The target is a TetR family transcriptional regulator C-terminal domain-containing protein from Streptomyces.

Target sequence: MHTVMEKMDEEWKRIFTSLIEEGMARDEFHCADARAATWRITLFLDGLAVQMIARRGVPKKKKKEAAAWMREHAAAELGIDVESLGSRR

Starting nanobody, numbered sequentially: QVQLQESGGGLVQPGGSLRLSCAASGSFFFFLLMGWYRQAPGKQRELVAAIHILGLTKYADSVKGRFTISRDNAKNTVYLQMNSLKPEDTAVYYCTAEEPGGSPHYWGQGTQVTVSS

Predicted starting complex, target first:
């Protein structure tokens, strides 16, 4: 179980990088390095999760703000407007 | 501490459709990735579809155009709409989820999908 979970974690990181590469190939994302973007976005989300856990009893409004920060940070890393996440015109 | 419960599997004729659901319960913050893997007898488990919390999706080439993954973050539920099913899609389908911060991936117990005449 532990070994299977380690393999799945590596696979999921490759999936995330692949998603970014696909967006770059379609000129939807503007970043220099999909793997680096994966790492920076992942580190931000991990850090945010730690902060939210450490501040127990986080109000619902603060959770909404954290969601906005996640989207804004990801958009910046991918070189797009935040409105472009999850859709294409 | 996290439980994933799949539903929606079953027996269907070729060309038919099924909708799989997977609801998460337990103690968690949020899931970075949710997805579906499948395993046919004698084969290795393979990715079918994954969806990131930011809305990005990934599909195996064999299911592109036929399957659609979506998630409802308010319900912590992921869905797999499977259309134009083929006998080759016969497998046990497993729901998975990953929290940020290096948490282990969680796996459901699986739901059988059988595509046969």
């Amino acid at each position: 179980m532990h070994t299977v979970m380690e393999k799945m974690d590596e696979e999921w990181k490759r999936i995330f990088t692949s998603l970014i590469e696909e967006g770059m190939a379609r000129d939807e994302f503007h970043c220099a390095d999909a793997r680096a973007a994966t790492w920076r976005i992942t580190l931000f989300l991990d850090g945010l999760a730690v902060q939210m856990i450490a501040r127990r009893g986080v109000p619902k409004k603060k959770k909404k703000e954290a969601a906005a920060w996640m989207r804004e940070h990801a958009a910046a890393e991918l070189g797009i407007d935040v409105e472009s996440l999850g859709s294409r015109r | 501490q996290v439980q994933l419960q799949e539903s929606g599997g079953g027996l269907v004729q070729p060309g038919g459709s099924l909708r799989l659901s997977c609801a998460a319960s337990g103690s968690f913050f949020f899931f970075l990735l949710m997805g579906w893997y499948r395993q046919a007898p004698g084969k290795q488990r393979e990715l079918v579809a994954a969806i990131h919390i930011l809305g990005l999706t990934k599909y195996a080439d064999s299911v592109k155009g036929r399957f659609t993954i979506s998630r409802d973050n308010a319900k912590n539920t992921v869905y797999l709409q499977m259309n134009s099913l083929k006998p080759e899609d016969t497998a046990v389908y497993y729901c998975t989820a990953e929290e940020p911060g290096g948490s282990p991936h969680y796996w459901g117990q699986g739901t059988q999908v059988t595509v046969s005449s």

All structures and binding effects described here are computed, not measured.

The first trial is p.Phe30Gly/p.Leu33Thr/p.Glu98Arg. In the binder's CDR1, Phe30 rests on target Ala49 and Met70, and Leu33 on target Trp12. Glu98 in CDR3 also meets Trp12, close to the like-charged target Asp9. Predicted binding is essentially unchanged, so the starting nanobody remains the working design. Arg98 forms a salt bridge with Asp9 and Thr33 still meets Trp12, but Gly30 has no stable partner. Better charge pairing may offset lost packing.

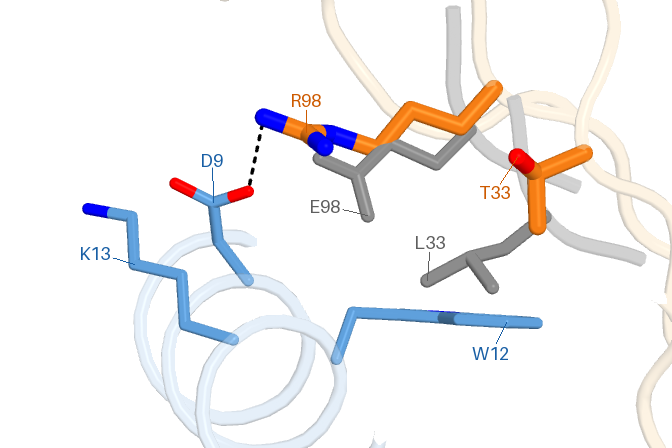
Changes p.Glu98Arg/p.Leu33Thr, with old side chains gray, new ones orange, and target Asp9, Trp12 and Lys13 blue. Dashes in these pictures mark polar contacts in a single prediction; a bond that most other predictions lack is treated as absent in the text.

Next, p.Phe30Ile/p.Pro100Phe replaces the same CDR1 ring and a CDR3 proline lying against target Asp46 and Ala49. The calculation disfavors the pair. No reliable complex emerges, so contacts cannot explain why.

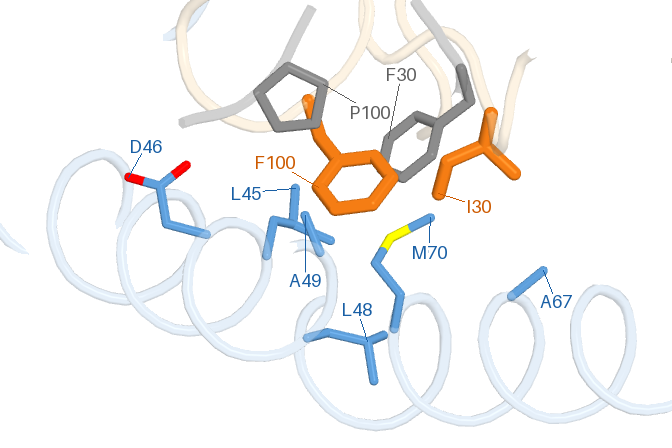
Changes p.Pro100Phe/p.Phe30Ile with target Asp46, Ala49 and Met70.

In p.Phe30Tyr/p.Met34Ile/p.Pro104Arg, Phe30 changes alongside Met34, which grazes target Trp12, and Pro104, which has no lasting contact. The predicted effect is neutral. The binder shifts, and Tyr30 meets target Ile53 and hydrogen-bonds to target Lys63, while binder Phe29 leaves target Ala49 and Met52. This looks like an even trade.

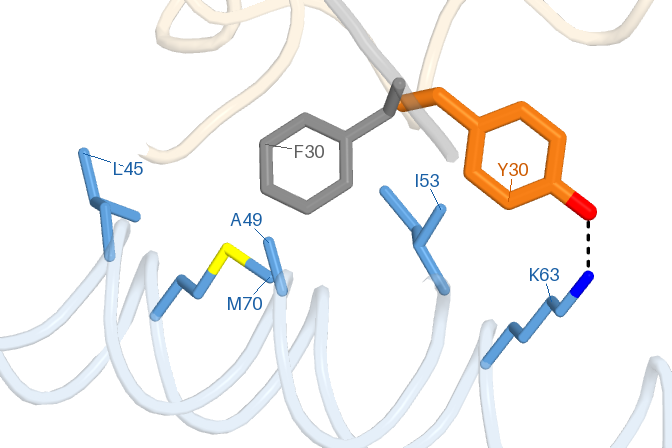
Change p.Phe30Tyr with target Ala49, Ile53, Lys63 and Met70.

The trial p.Leu33Phe/p.Leu56Asn alters two leucines that sit on target rings: Leu33 on Trp12 and CDR2's Leu56 on Phe16. Predicted binding is reduced. The binder cannot be placed with confidence, leaving crowding at 33 or polarity at 56 as guesses.

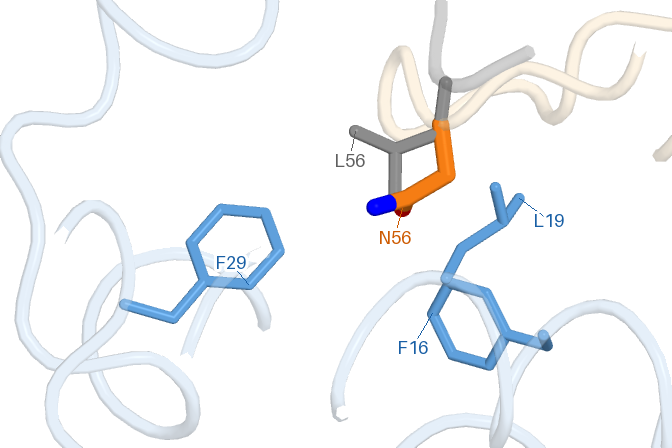
Change p.Leu56Asn with target Phe16, Leu19 and Phe29.

With p.Leu33Met/p.Glu98Arg/p.Pro100Met, two residues on target Trp12 change along with the proline on target Asp46 and Ala49. The calculation strongly favors this combination, which becomes the working design. Met33 spans target Trp12 and Ile15, Arg98 pairs with target Asp9 and Asp46, and Met100 reaches target Leu45, Ala49 and Met70. Relieved repulsion and broader hydrophobic packing probably contribute, though their shares cannot be separated.

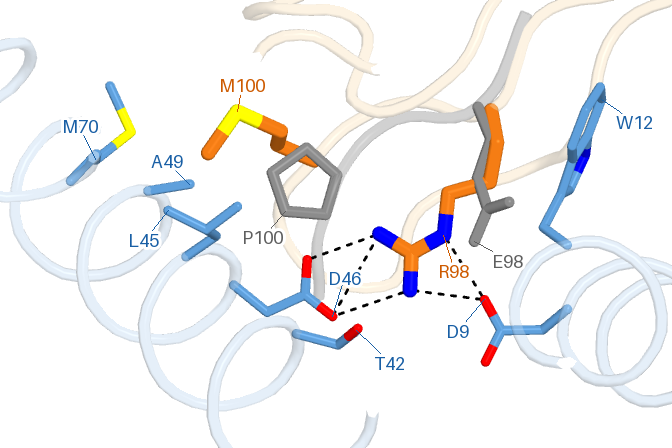
Changes p.Pro100Met/p.Glu98Arg with target Asp9, Leu45, Asp46 and Met70.

In p.Gly55Glu/p.Leu56Ile/p.Met100Phe, the outgoing Gly55 brushes target Arg88, Leu56 lies on target Phe16 and Phe29, and Met100 covers the patch just described. The predicted effect is strongly negative, with no dependable pose. Both trials placing phenylalanine at 100 end without one, hinting that the ring fits poorly, although neither isolates it.

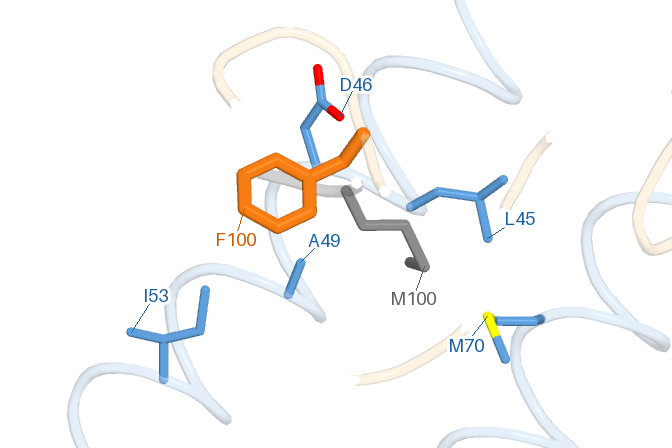
Change p.Met100Phe with target Leu45, Ala49 and Met70.

The single change p.Thr57Ser trims a CDR2 residue that skims target Leu19. Predicted binding stays level, and threonine is retained. Serine makes the same marginal contact, suggesting that the methyl group contributes little.

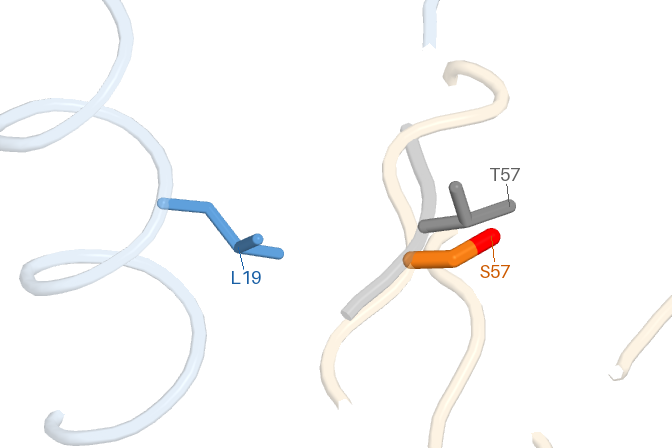
Change p.Thr57Ser with target Leu19.

Then p.Phe28Leu/p.Thr57Ala alters that threonine together with Phe28, a CDR1 residue without a consistent partner. Predicted binding is improved, and both changes are carried forward. Leu28 finds target Ile53, binder Leu54 gains target Phe16, and Ala57 still only skims Leu19. The added packing may help, but either change could be responsible.

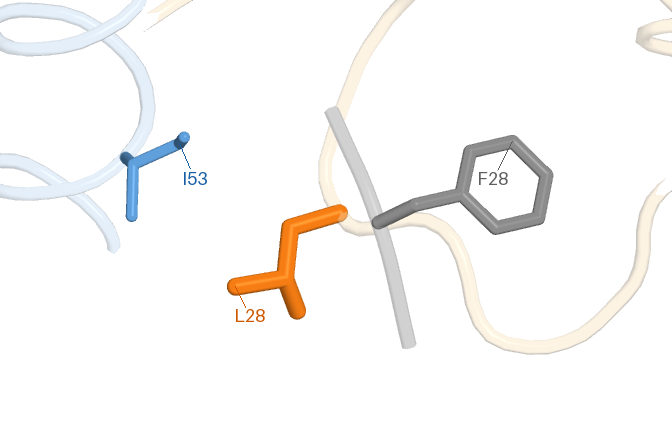
Change p.Phe28Leu with target Ile53, the old binder overlaid on the new pose.

In CDR3, p.Gly101Asp/p.Ser103Tyr replaces a glycine whose backbone hydrogen-bonds to target Asp46 and a serine that grazes target Asp9. The pair is predicted to weaken binding. Asp101 keeps the backbone bond and pairs with target Lys13, but sits near both target aspartates, and binder Met100 loses target Met70. Tyr103 merely brushes target Met5. Repulsion plausibly outweighs the new salt bridge.

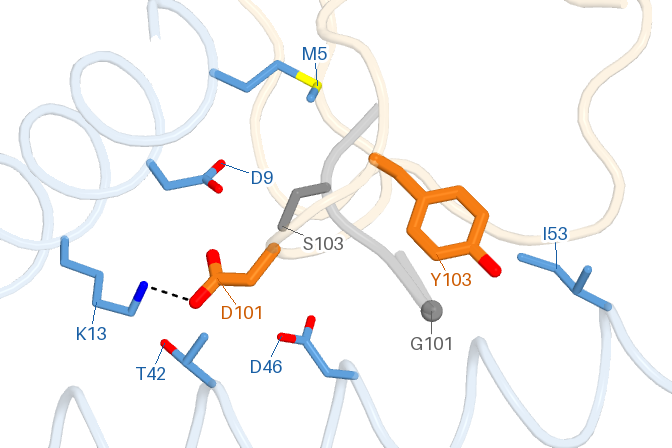
Changes p.Gly101Asp/p.Ser103Tyr with target Met5, Asp9, Lys13 and Asp46, the old binder overlaid on the new pose.

The change p.Ala57Leu enlarges the residue at the edge of target Leu19. It is disfavored by the calculation. Leucine makes only glancing contact with target Leu19 and Arg88, which does not explain the loss, though smaller residues seem better suited here.

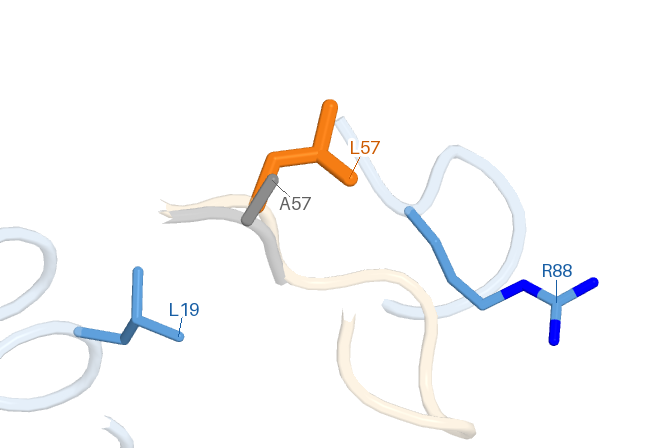
Change p.Ala57Leu with target Leu19 and Arg88.

Next comes p.Leu56Trp/p.Gly101Phe/p.Gly102Arg. Leu56 now nestles against target Phe16, Leu19 and Phe29, while Gly101 bonds to target Asp46 and Gly102 grazes it. Predicted binding is sharply reduced. Trp56 adds target Leu78 and Leu85, Phe101 presses on polar target Asp9, Lys13, Thr42 and Asp46, and Arg102 hardly engages. The binder shifts, and its Tyr37 loses a hydrogen bond to target Glu11. The extra bulk probably disturbs the wider fit.

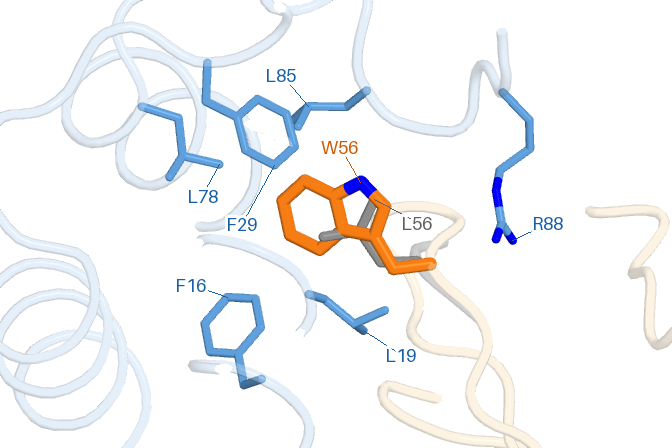
Change p.Leu56Trp with target Phe16, Phe29, Leu78 and Leu85.

In p.His105Thr, the outgoing CDR3 histidine lies against target Met8 and Trp12 and hydrogen-bonds to the latter. The predicted effect is positive, and Thr105 joins the working design. It keeps the same contacts, so the reason is unclear; a smaller polar side chain may simply fit more easily.

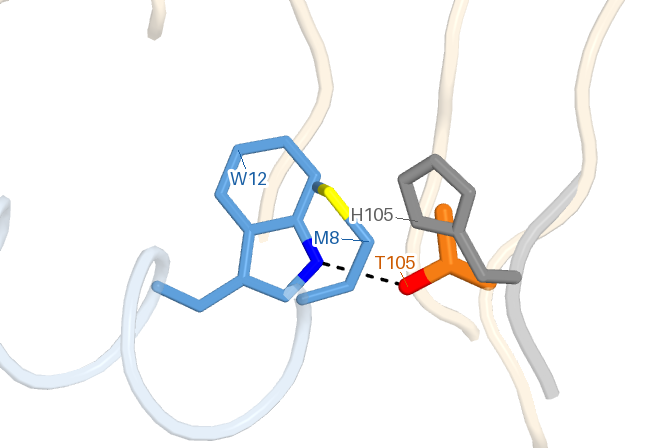
Change p.His105Thr with target Met8 and Trp12.

The trial p.Leu28Gly removes the side chain resting on target Ile53. Predicted binding is about the same, and leucine stays. Gly28 only brushes target Lys63, so the Ile53 contact appears dispensable and is a doubtful explanation for the earlier gain.

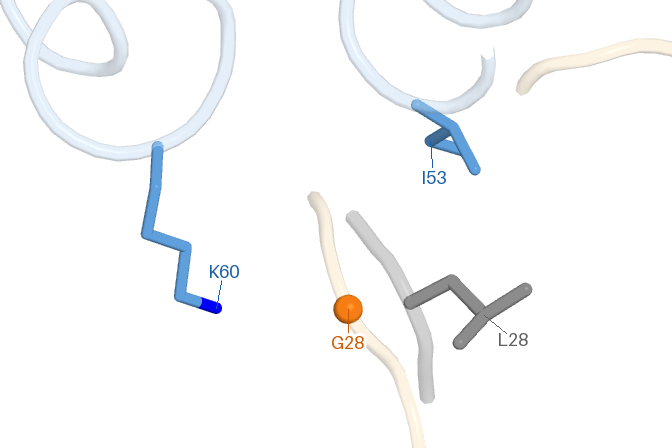
Change p.Leu28Gly with target Ile53 and Lys60.

With p.Phe29Ala/p.Arg98Gln, the binder exchanges a ring touching target Ala49, Met52, Ile53 and Lys63, and an arginine that lies on target Trp12 and pairs with target Asp46. This is predicted to strengthen binding and becomes the working design. Ala29 has no stable contact, while Gln98 keeps Trp12 and hydrogen-bonds to target Asp9. The binder resettles, bringing its Phe30 onto target Leu45 and Ala49 and its Leu54 onto Leu45. That repacking may underlie the gain, and a positive charge at 98 appears unnecessary.

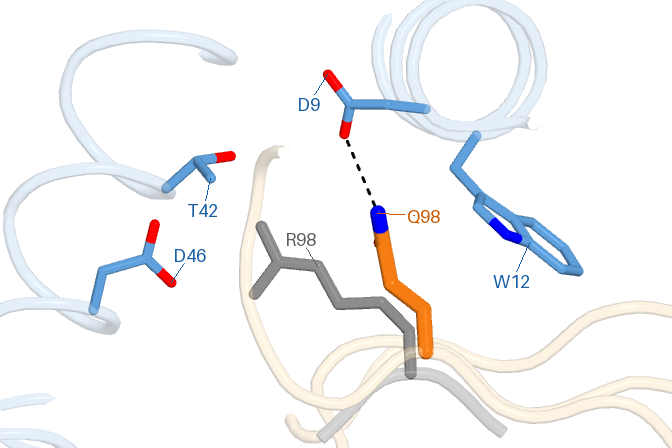
Change p.Arg98Gln with target Asp9, Trp12 and Asp46.

The change p.Leu56Met revisits the leucine on target Phe16 and Phe29. The calculation shows no clear preference, so leucine remains. Methionine keeps both rings and adds target Arg88, apparently doing the same job with similar size and hydrophobicity.

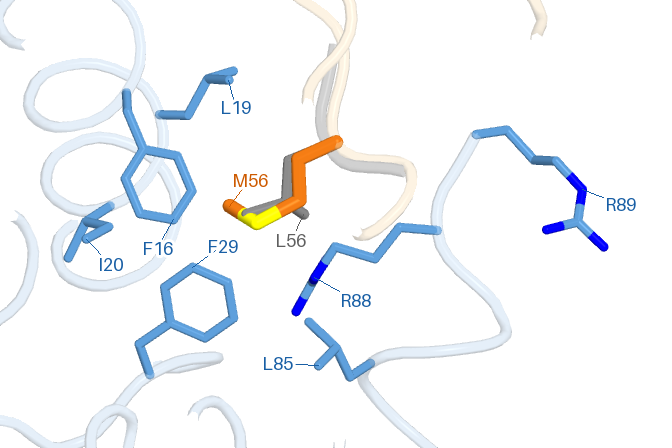
Change p.Leu56Met with target Phe16, Phe29 and Arg88.

In p.Leu54Val/p.Gln98Asn/p.Met100His, Leu54 starts against target Leu45, Met70 and Arg71, Gln98 against target Asp9 and Trp12, and Met100 against target Asp46, Ala49 and Val50. The predicted effect is negative. In a shifted pose, Val54 trades Leu45 for target Ala74, Asn98 loses the Asp9 hydrogen bond, and His100 scarcely reaches Trp12 and Asp46. Shorter reach and poorer hydrophobic packing may both matter.

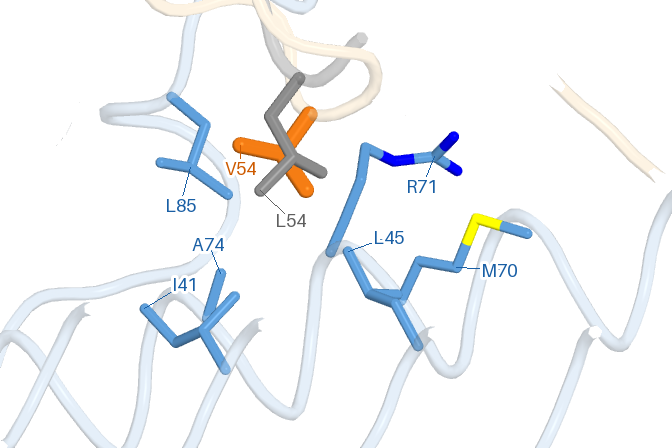
Change p.Leu54Val with target Leu45, Met70, Arg71 and Ala74.

The trial p.Gly101Thr adds a side chain where the binder's backbone bonds to target Asp46. Predicted binding is reduced. Thr101 keeps that bond, adds another to Asp46 and touches target Thr42, yet binder Leu56 loses target Phe16 and binder Met100 loses Asp46. Accommodating a side chain here seems to cost packing elsewhere.

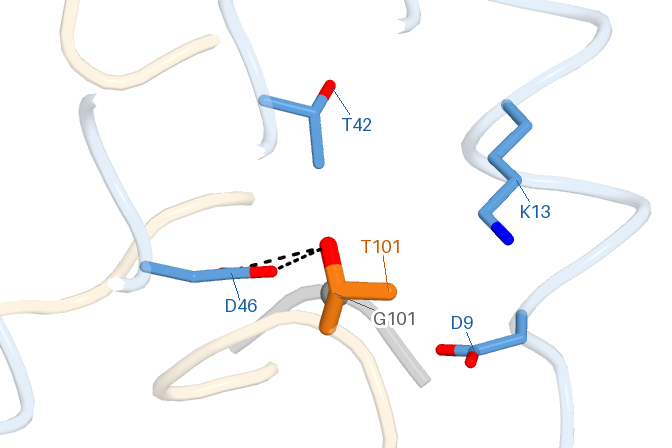
Change p.Gly101Thr with target Thr42 and Asp46.

The best design overall carries p.Phe28Leu/p.Phe29Ala/p.Leu33Met/p.Thr57Ala/p.Glu98Gln/p.Pro100Met/p.His105Thr. Its interface is confidently modelled, and its predicted binding is greatly improved over the start.

Final sequence: QVQLQESGGGLVQPGGSLRLSCAASGSLAFFLMMGWYRQAPGKQRELVAAIHILGLAKYADSVKGRFTISRDNAKNTVYLQMNSLKPEDTAVYYCTAQEMGGSPTYWGQGTQVTVSS

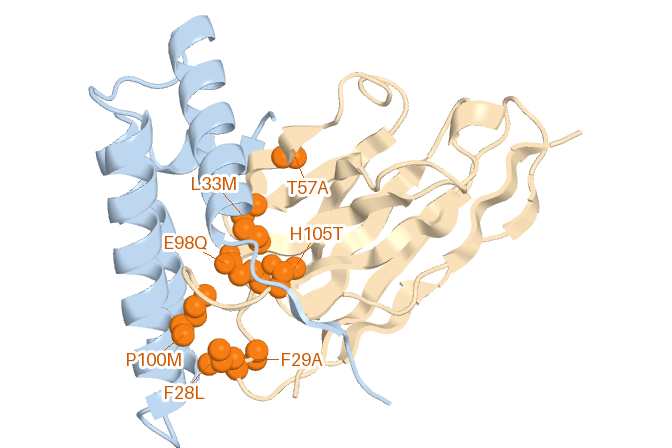
The final complex, with the target pale blue, the binder pale orange and side chains differing from the start as orange spheres.

The predictions favor a binder that covers this target's hydrophobic helical surfaces. Binder Met33, Tyr37 and Thr105 gather around target Trp12, with threonine preferred over histidine at 105. Binder His52 and Leu56 cover target Phe16, and leucine or methionine serves at 56. Binder Phe30, Leu54 and the flexible Met100 share the patch around target Leu45, Ala49 and Met70. Polar contacts never varied here complete the model: binder Tyr37 with target Glu11, binder Lys58 with target Glu22, and backbone pairing of binder Trp107 with target Val4.

Near target Asp9 and Asp46, the predictions favor a long hydrogen-bond donor at 98, glutamine or arginine, and glycine at 101. They argue against leucine at 57 and, less firmly because the changes came in groups, against acidic residues at 98 or 101, rings at 100 and added bulk at 56 and 101. Extra contacts are not enough to improve predicted binding when they unsettle the surrounding fit.